# Editing a minibinder against a HIT domain-containing protein, one residue at a time

The target is a HIT domain-containing protein, and the binder is a minibinder of 63 residues.

Target sequence: MSQKLYENDYFYIEKENALIPWVKIFTQKPYKELSDCDSVTQEVLLKAMLVVEETMRFYYNPKKINIAMFGNYIPHLHIHVMARFEEDSHFPESMWGIKQRESNLHLPSFDNFVTILHDKLRS

Starting binder: MIIVKKTKIGDDEYMYTIYYVDDDGDYDFPIFEIQFYSDDEEEALKNLAAAVEFVERYVALLQ

All structures and all changes in binding described here are a model's predictions; none of them has been measured in an experiment.

## Trial 1: Y58F

Replacing Y58 with phenylalanine is predicted to be harmless, so the starting design stays the baseline. Y58 sits in helix 1 of the binder, against the target's L46, M49 and I67, with a hydrogen bond to the target's E53. F58 keeps the three greasy neighbors and adds L50, but loses E53. The retained aromatic packing probably makes up for the missing hydroxyl.

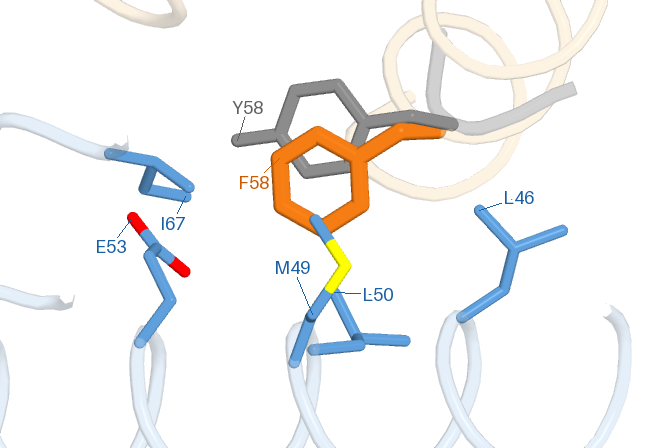
Close-up of Y58F, with the old side chain in gray, the new one in orange and the target's L46, M49, L50, E53 and I67 in blue. In every panel, a dashed line is a polar contact in that particular model; the text counts only contacts that most of the models share.

## Trial 2: D22L

This replacement in a binder loop is also predicted to be harmless, and the baseline is unchanged. D22 forms a salt bridge with the target's K64. Uncharged L22 cannot, and is left with only a marginal contact there. Nearby, the binder's F29 loses its contacts with the target's N66 and R84, and P30 loses a backbone hydrogen bond to N66. A salt bridge at the rim may add little if water serves the two charges almost as well.

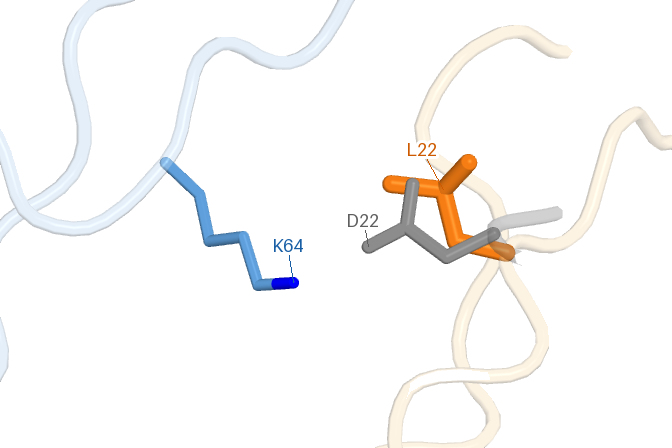
Close-up of D22L beside the target's K64.

## Trial 3: E33L

Swapping this strand 3 glutamate for leucine makes no real difference in the prediction, and the baseline stands. E33 pairs through its backbone with the target's I67 and M69, while its side chain lies against F70. L33 does all of that too. Some contacts of neighboring binder residues disappear: F29 with R84, P30 with N66, and Q35 with N72. The likely reason for the tie is that the pairing uses backbone atoms, which both residues have.

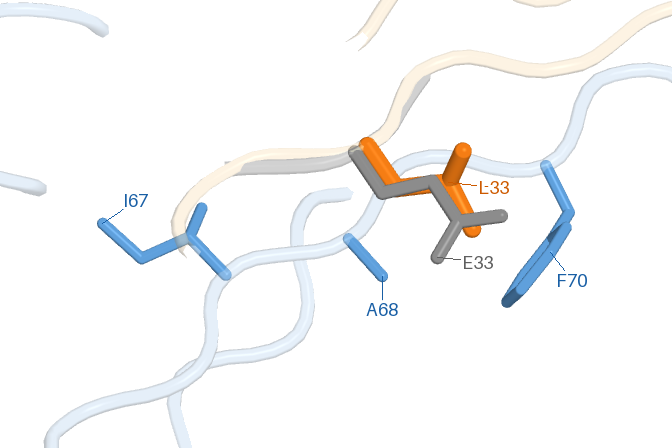
Close-up of E33L with the target's I67, A68 and F70.

## Trial 4: L62R

Here a leucine near the end of helix 1 becomes arginine, and the change is predicted to be plainly helpful. L62 has only a slight contact with the target's L50. R62 forms a salt bridge with the target's E53, although it also sits near a like charge, the target's R57. The gain probably comes from pairing opposite charges where the leucine had little to do. L62R is carried forward into the new baseline.

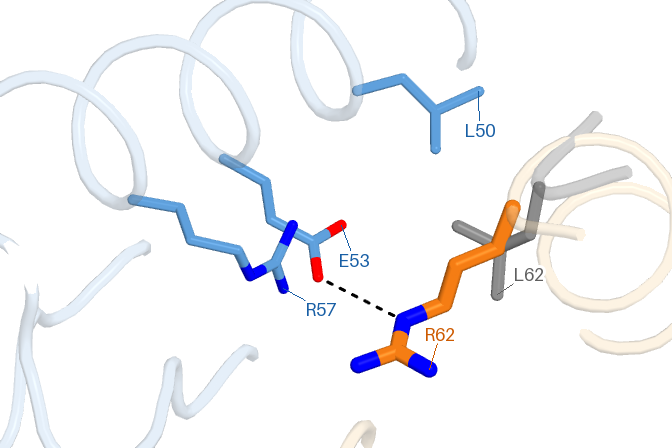
Close-up of L62R with the target's L50, E53 and R57.

## Trial 5: R57Y

Replacing the binder's own R57, in helix 1, with tyrosine is predicted to be badly harmful, so the baseline keeps its arginine. R57 pairs with the target's E43 and rests against L46. Y57 still covers L46 but has no positive charge to offer E43, and losing that charge is the likeliest cause of the damage.

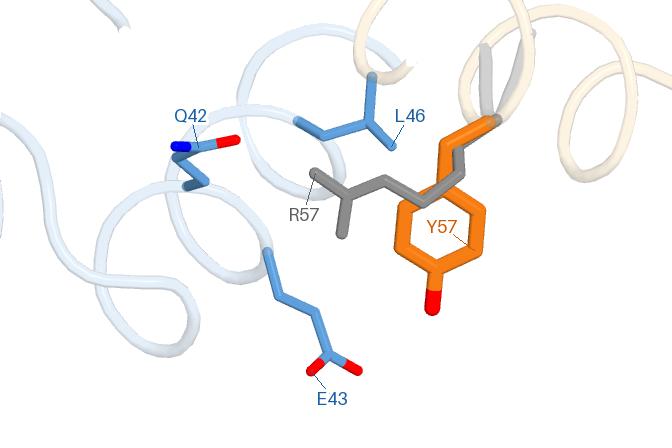
Close-up of R57Y with the target's Q42, E43 and L46.

## Trial 6: F54Y

The next replacement adds a single hydroxyl to a phenylalanine in helix 1, and it too is predicted to be badly harmful. The baseline holds. F54 nestles among the target's L34, Q42, L46, M49 and I79. Y54 loses M49 and I79, touches M69 instead, and forms a hydrogen bond to the backbone of L46. The binder's N47 also loses a bond to the backbone of L34. The mostly greasy pocket probably has little room for an extra polar group, and the new hydrogen bond doesn't make up for it.

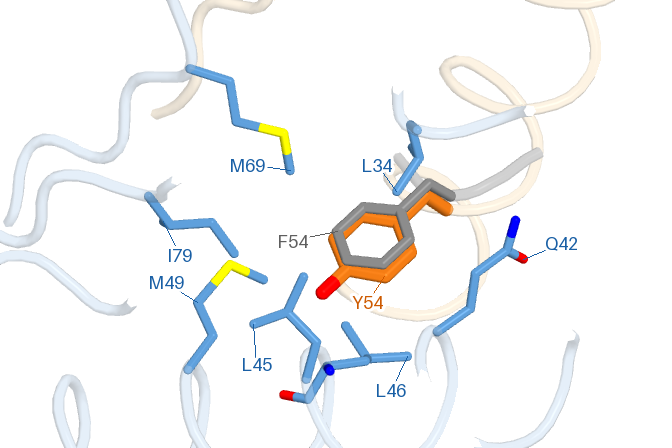
Close-up of F54Y with the target's L34, Q42, L45, L46, M49, M69 and I79.

## Trial 7: F32P

Proline in place of F32, in strand 3, is predicted to be badly harmful, and the baseline does not change. Both side chains touch the target's M49 and I67, so the direct contacts don't reveal the problem. Around them, the binder's F29 loses N66 and F91, and P30 loses its backbone bond to N66. Proline is smaller and not aromatic, so it probably fills the space less well.

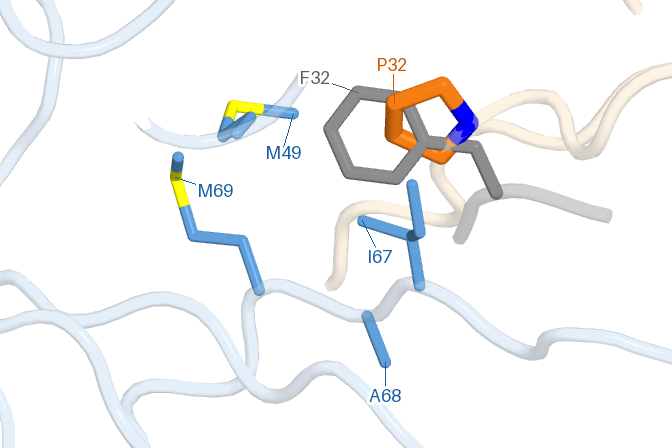
Close-up of F32P with the target's M49, I67, A68 and M69.

## Trial 8: P30S

This loop replacement is predicted to be harmful, though less drastically than the last, and P30 stays in the baseline. P30 offers a backbone hydrogen bond to the target's N66; S30 comes near N66 without making it. That can't be the whole story, because D22L and E33L lost the same bond at no predicted cost. The contacts leave the rest unexplained.

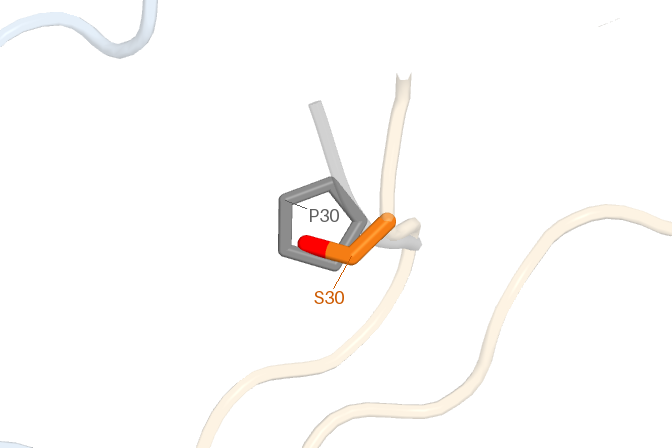
Close-up of P30S, where no target residue is close enough to be drawn.

## Trial 9: I34R

Arginine at I34, in strand 3, is predicted to be badly harmful, and the baseline is kept. I34 rests against the target's M69. With R34 the model cannot settle on a reliable placement, so there are no new contacts to read. A long, charged side chain is probably a poor substitute for a compact greasy one beside a methionine.

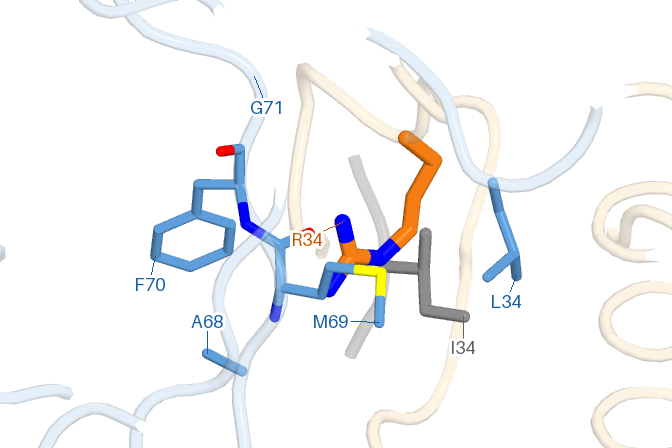
Close-up of I34R, laid onto the earlier design's pose, with the target's L34, A68, M69, F70 and G71.

## Trial 10: D24E

In a binder loop, aspartate becomes glutamate, a replacement predicted to be harmless. The baseline stays put. Neither D24 nor E24 has a lasting contact with the target, although the binder's D26 picks up a salt bridge with K64. The charge is the same and the side chain only slightly longer, so a tie is unsurprising.

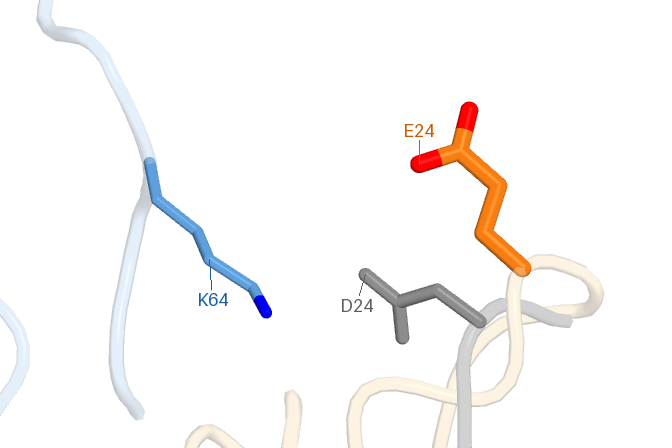
Close-up of D24E with the target's K64.

## Trial 11: R62N

This trial returns to position 62, and asparagine there is predicted to be harmful; R62 remains in the baseline. N62 is polar but uncharged. It loses the salt bridge with the target's E53, keeping only slight contacts with E53 and L50. It also escapes the like charge of the target's R57, yet the prediction still worsens. Together with L62R, this suggests that the positive charge facing E53 is what matters here.

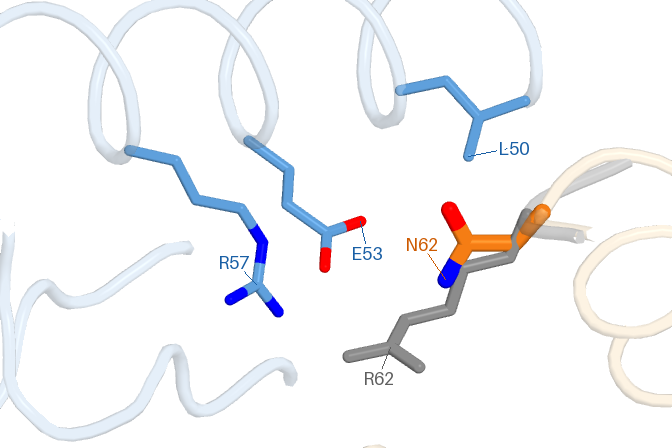
Close-up of R62N with the target's L50, E53 and R57.

## Trial 12: K46N

Asparagine for lysine at position 46, in helix 1, is predicted to be harmless, and the baseline is unaltered. Both side chains only graze the target's S35. The lysine's charge has no partner there, so little is lost with it.

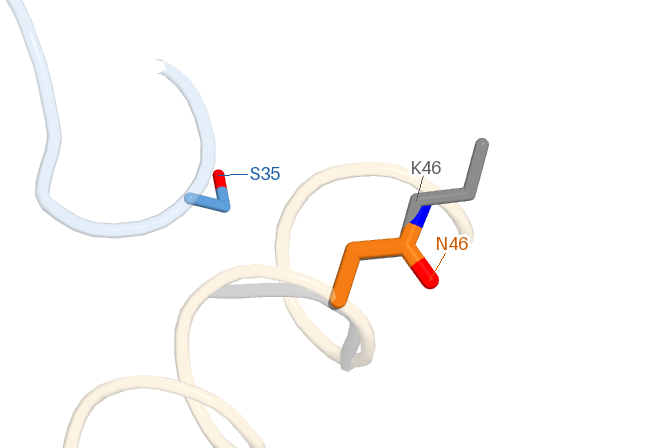
Close-up of K46N with the target's S35.

## Trial 13: L61D

Aspartate at L61, in helix 1, is predicted to be badly harmful, so the leucine stays. L61 covers the target's L46 and L50. D61 reaches only L50, and the binder's P30 loses its bond to N66. A negative charge set against leucines is the probable culprit.

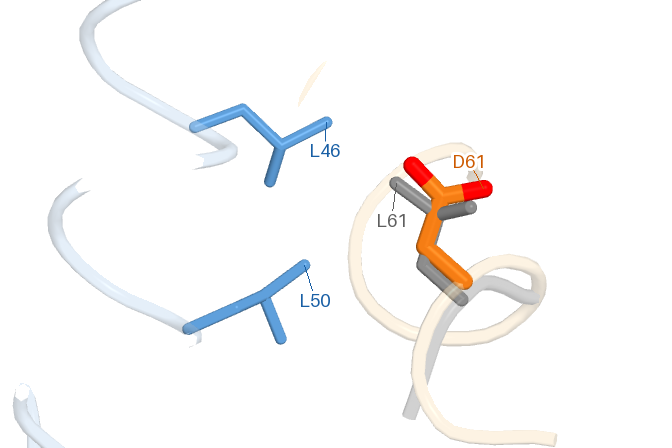
Close-up of L61D with the target's L46 and L50.

## Trial 14: N47Q

Lengthening this helix 1 side chain by one carbon is predicted to be harmless, and the baseline carries on with N47. That is surprising on paper. N47 hydrogen-bonds with the target's E33, S35 and the backbone of L34 and S35, whereas Q47 only lies against E33. The contacts don't explain the tie; perhaps these polar bonds gain little over bonds to water.

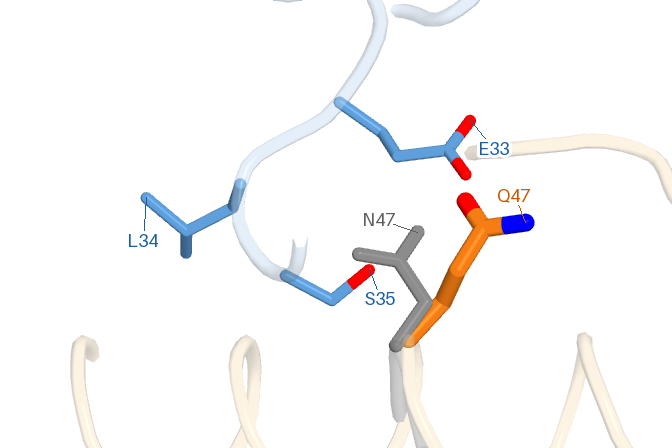
Close-up of N47Q with the target's E33, L34 and S35.

## Trial 15: F29L

Leucine in place of F29, in a binder loop, is predicted to be plainly helpful. L29 still touches everything F29 did, namely the target's K64, N66, R84, F91 and P92, and its backbone gains a hydrogen bond to K64. Elsewhere, the binder's R62 now reaches L50, while D28 comes close to the like-charged E93. The smaller side chain probably lets the loop settle closer to the target. F29L joins L62R in the baseline.

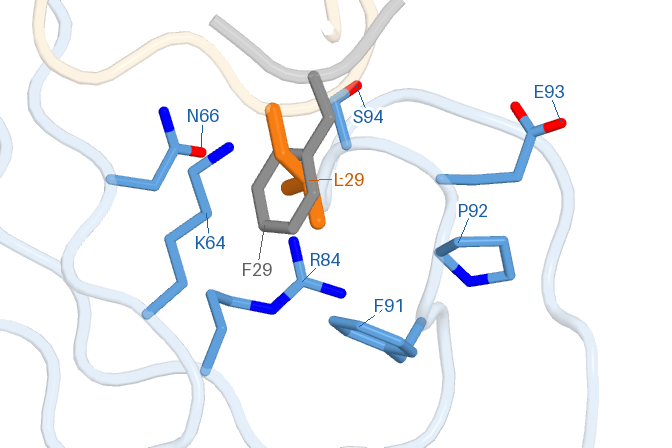
Close-up of F29L with the target's K64, N66, R84, F91, P92, E93 and S94.

## Trial 16: Q35R

Arginine at Q35, in strand 3, is predicted to be harmless and is not carried forward. Both residues pair through their backbone with the target's M69 and G71 and lie against F70. The binder's R57 loses a hydrogen bond to Q42. As with E33L, the shared backbone pairing probably explains why the side chain matters so little.

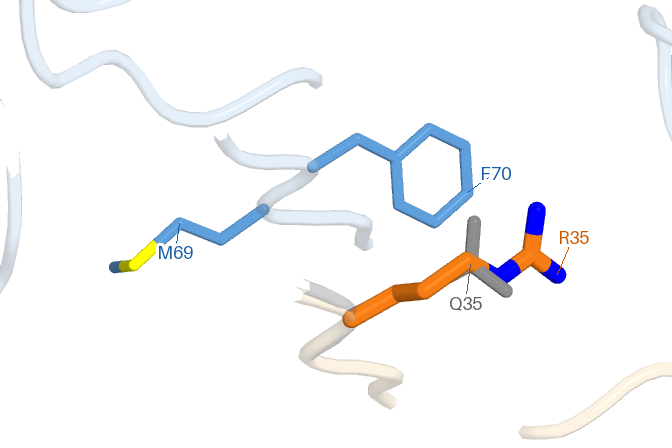
Close-up of Q35R with the target's M69 and F70.

## Trial 17: I34M

Position 34 comes up again, this time with methionine, and the replacement is predicted to be harmful. The baseline keeps I34. M34 still touches the target's M69, but the surroundings shift: P30 gains contacts with E53, I65 and I67, while D22 loses its salt bridge with K64 and L29 loses its contact with K64. Methionine is greasy but longer than isoleucine, so size seems to matter here as well as polarity.

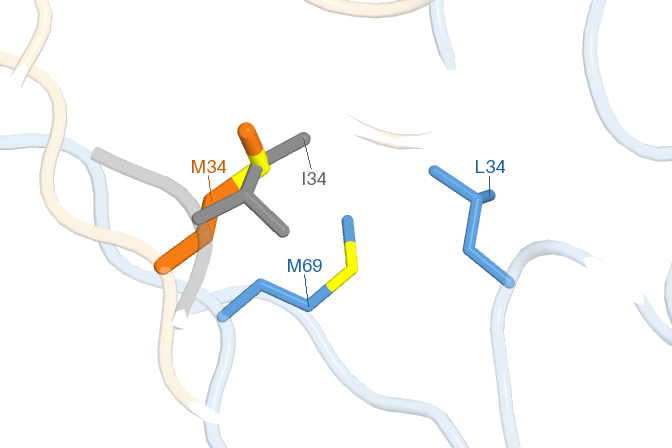
Close-up of I34M with the target's L34 and M69.

## Trial 18: E41P

Proline for E41, in helix 1, is predicted to be harmless, and the baseline does not move. Neither residue has a lasting contact with the target, so there is nothing at the interface to lose.

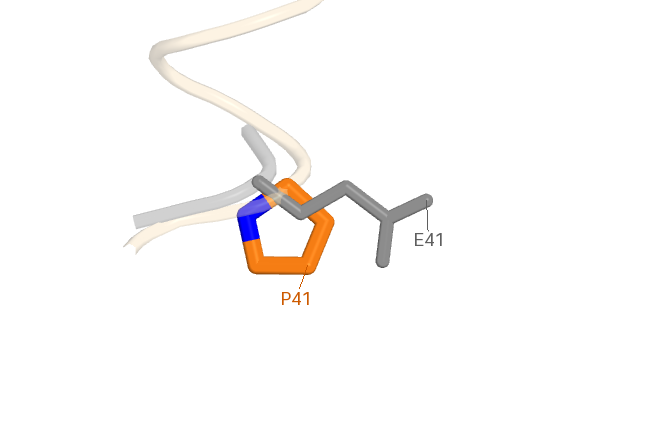
Close-up of E41P, where no target residue is close enough to be drawn.

## Trial 19: Y58F

The first replacement returns, now alongside L62R and F29L, and is again predicted to be harmless. The baseline keeps Y58. F58 holds on to the target's L46, M49 and I67 but gives up L50 and the hydrogen bond to E53. The greasy contacts common to both trials probably do most of the work.

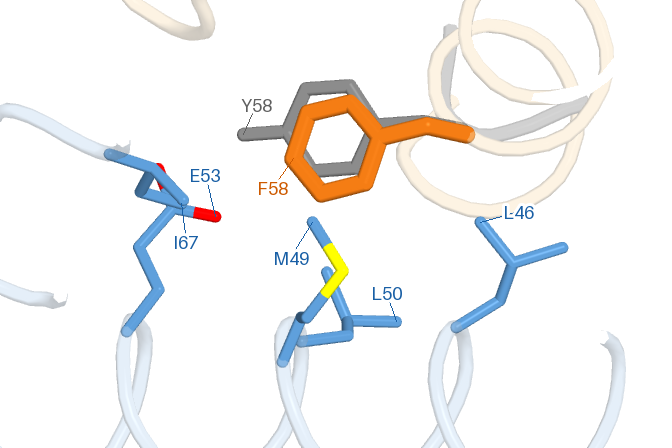
Close-up of Y58F in the later baseline, with the target's L46, M49, L50, E53 and I67.

## The final design

The best design is the start plus L62R and F29L, and it is predicted to bind far better than the start.

Final binder: MIIVKKTKIGDDEYMYTIYYVDDDGDYDLPIFEIQFYSDDEEEALKNLAAAVEFVERYVALRQ

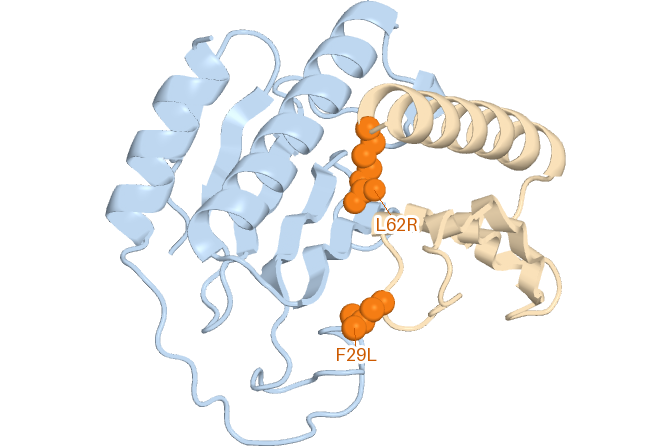
The whole final complex, with the target in pale blue, the binder in pale orange and the side chains that differ from the start as orange spheres.

## What this target wants from a binder

The predictions favor a greasy helix face set against the target's L46, M49 and L50. Position 54 wants phenylalanine rather than tyrosine, and position 61 wants leucine, not a negative charge. Position 58 accepts tyrosine or phenylalanine.

Around that face, positive charge pays where the target is acidic. Arginine is favored at 57, near E43, and at 62, near E53, where both leucine and asparagine do worse.

In strand 3, the backbone pairing with I67, M69 and G71 leaves side chains at 33 and 35 fairly free. Positions 32 and 34 are stricter: phenylalanine is favored over proline at 32, and isoleucine over arginine or methionine at 34. In the loop, leucine beats phenylalanine at 29 and proline beats serine at 30, though the reason at 30 remains unclear.

Polar contacts are not all equal. The salt bridge from D22 and the hydrogen bonds from N47 look expendable in the model, so counting bonds is a poor guide. The things to avoid are polar or charged groups in the greasy core, and the loss of a positive charge that faces an acidic residue.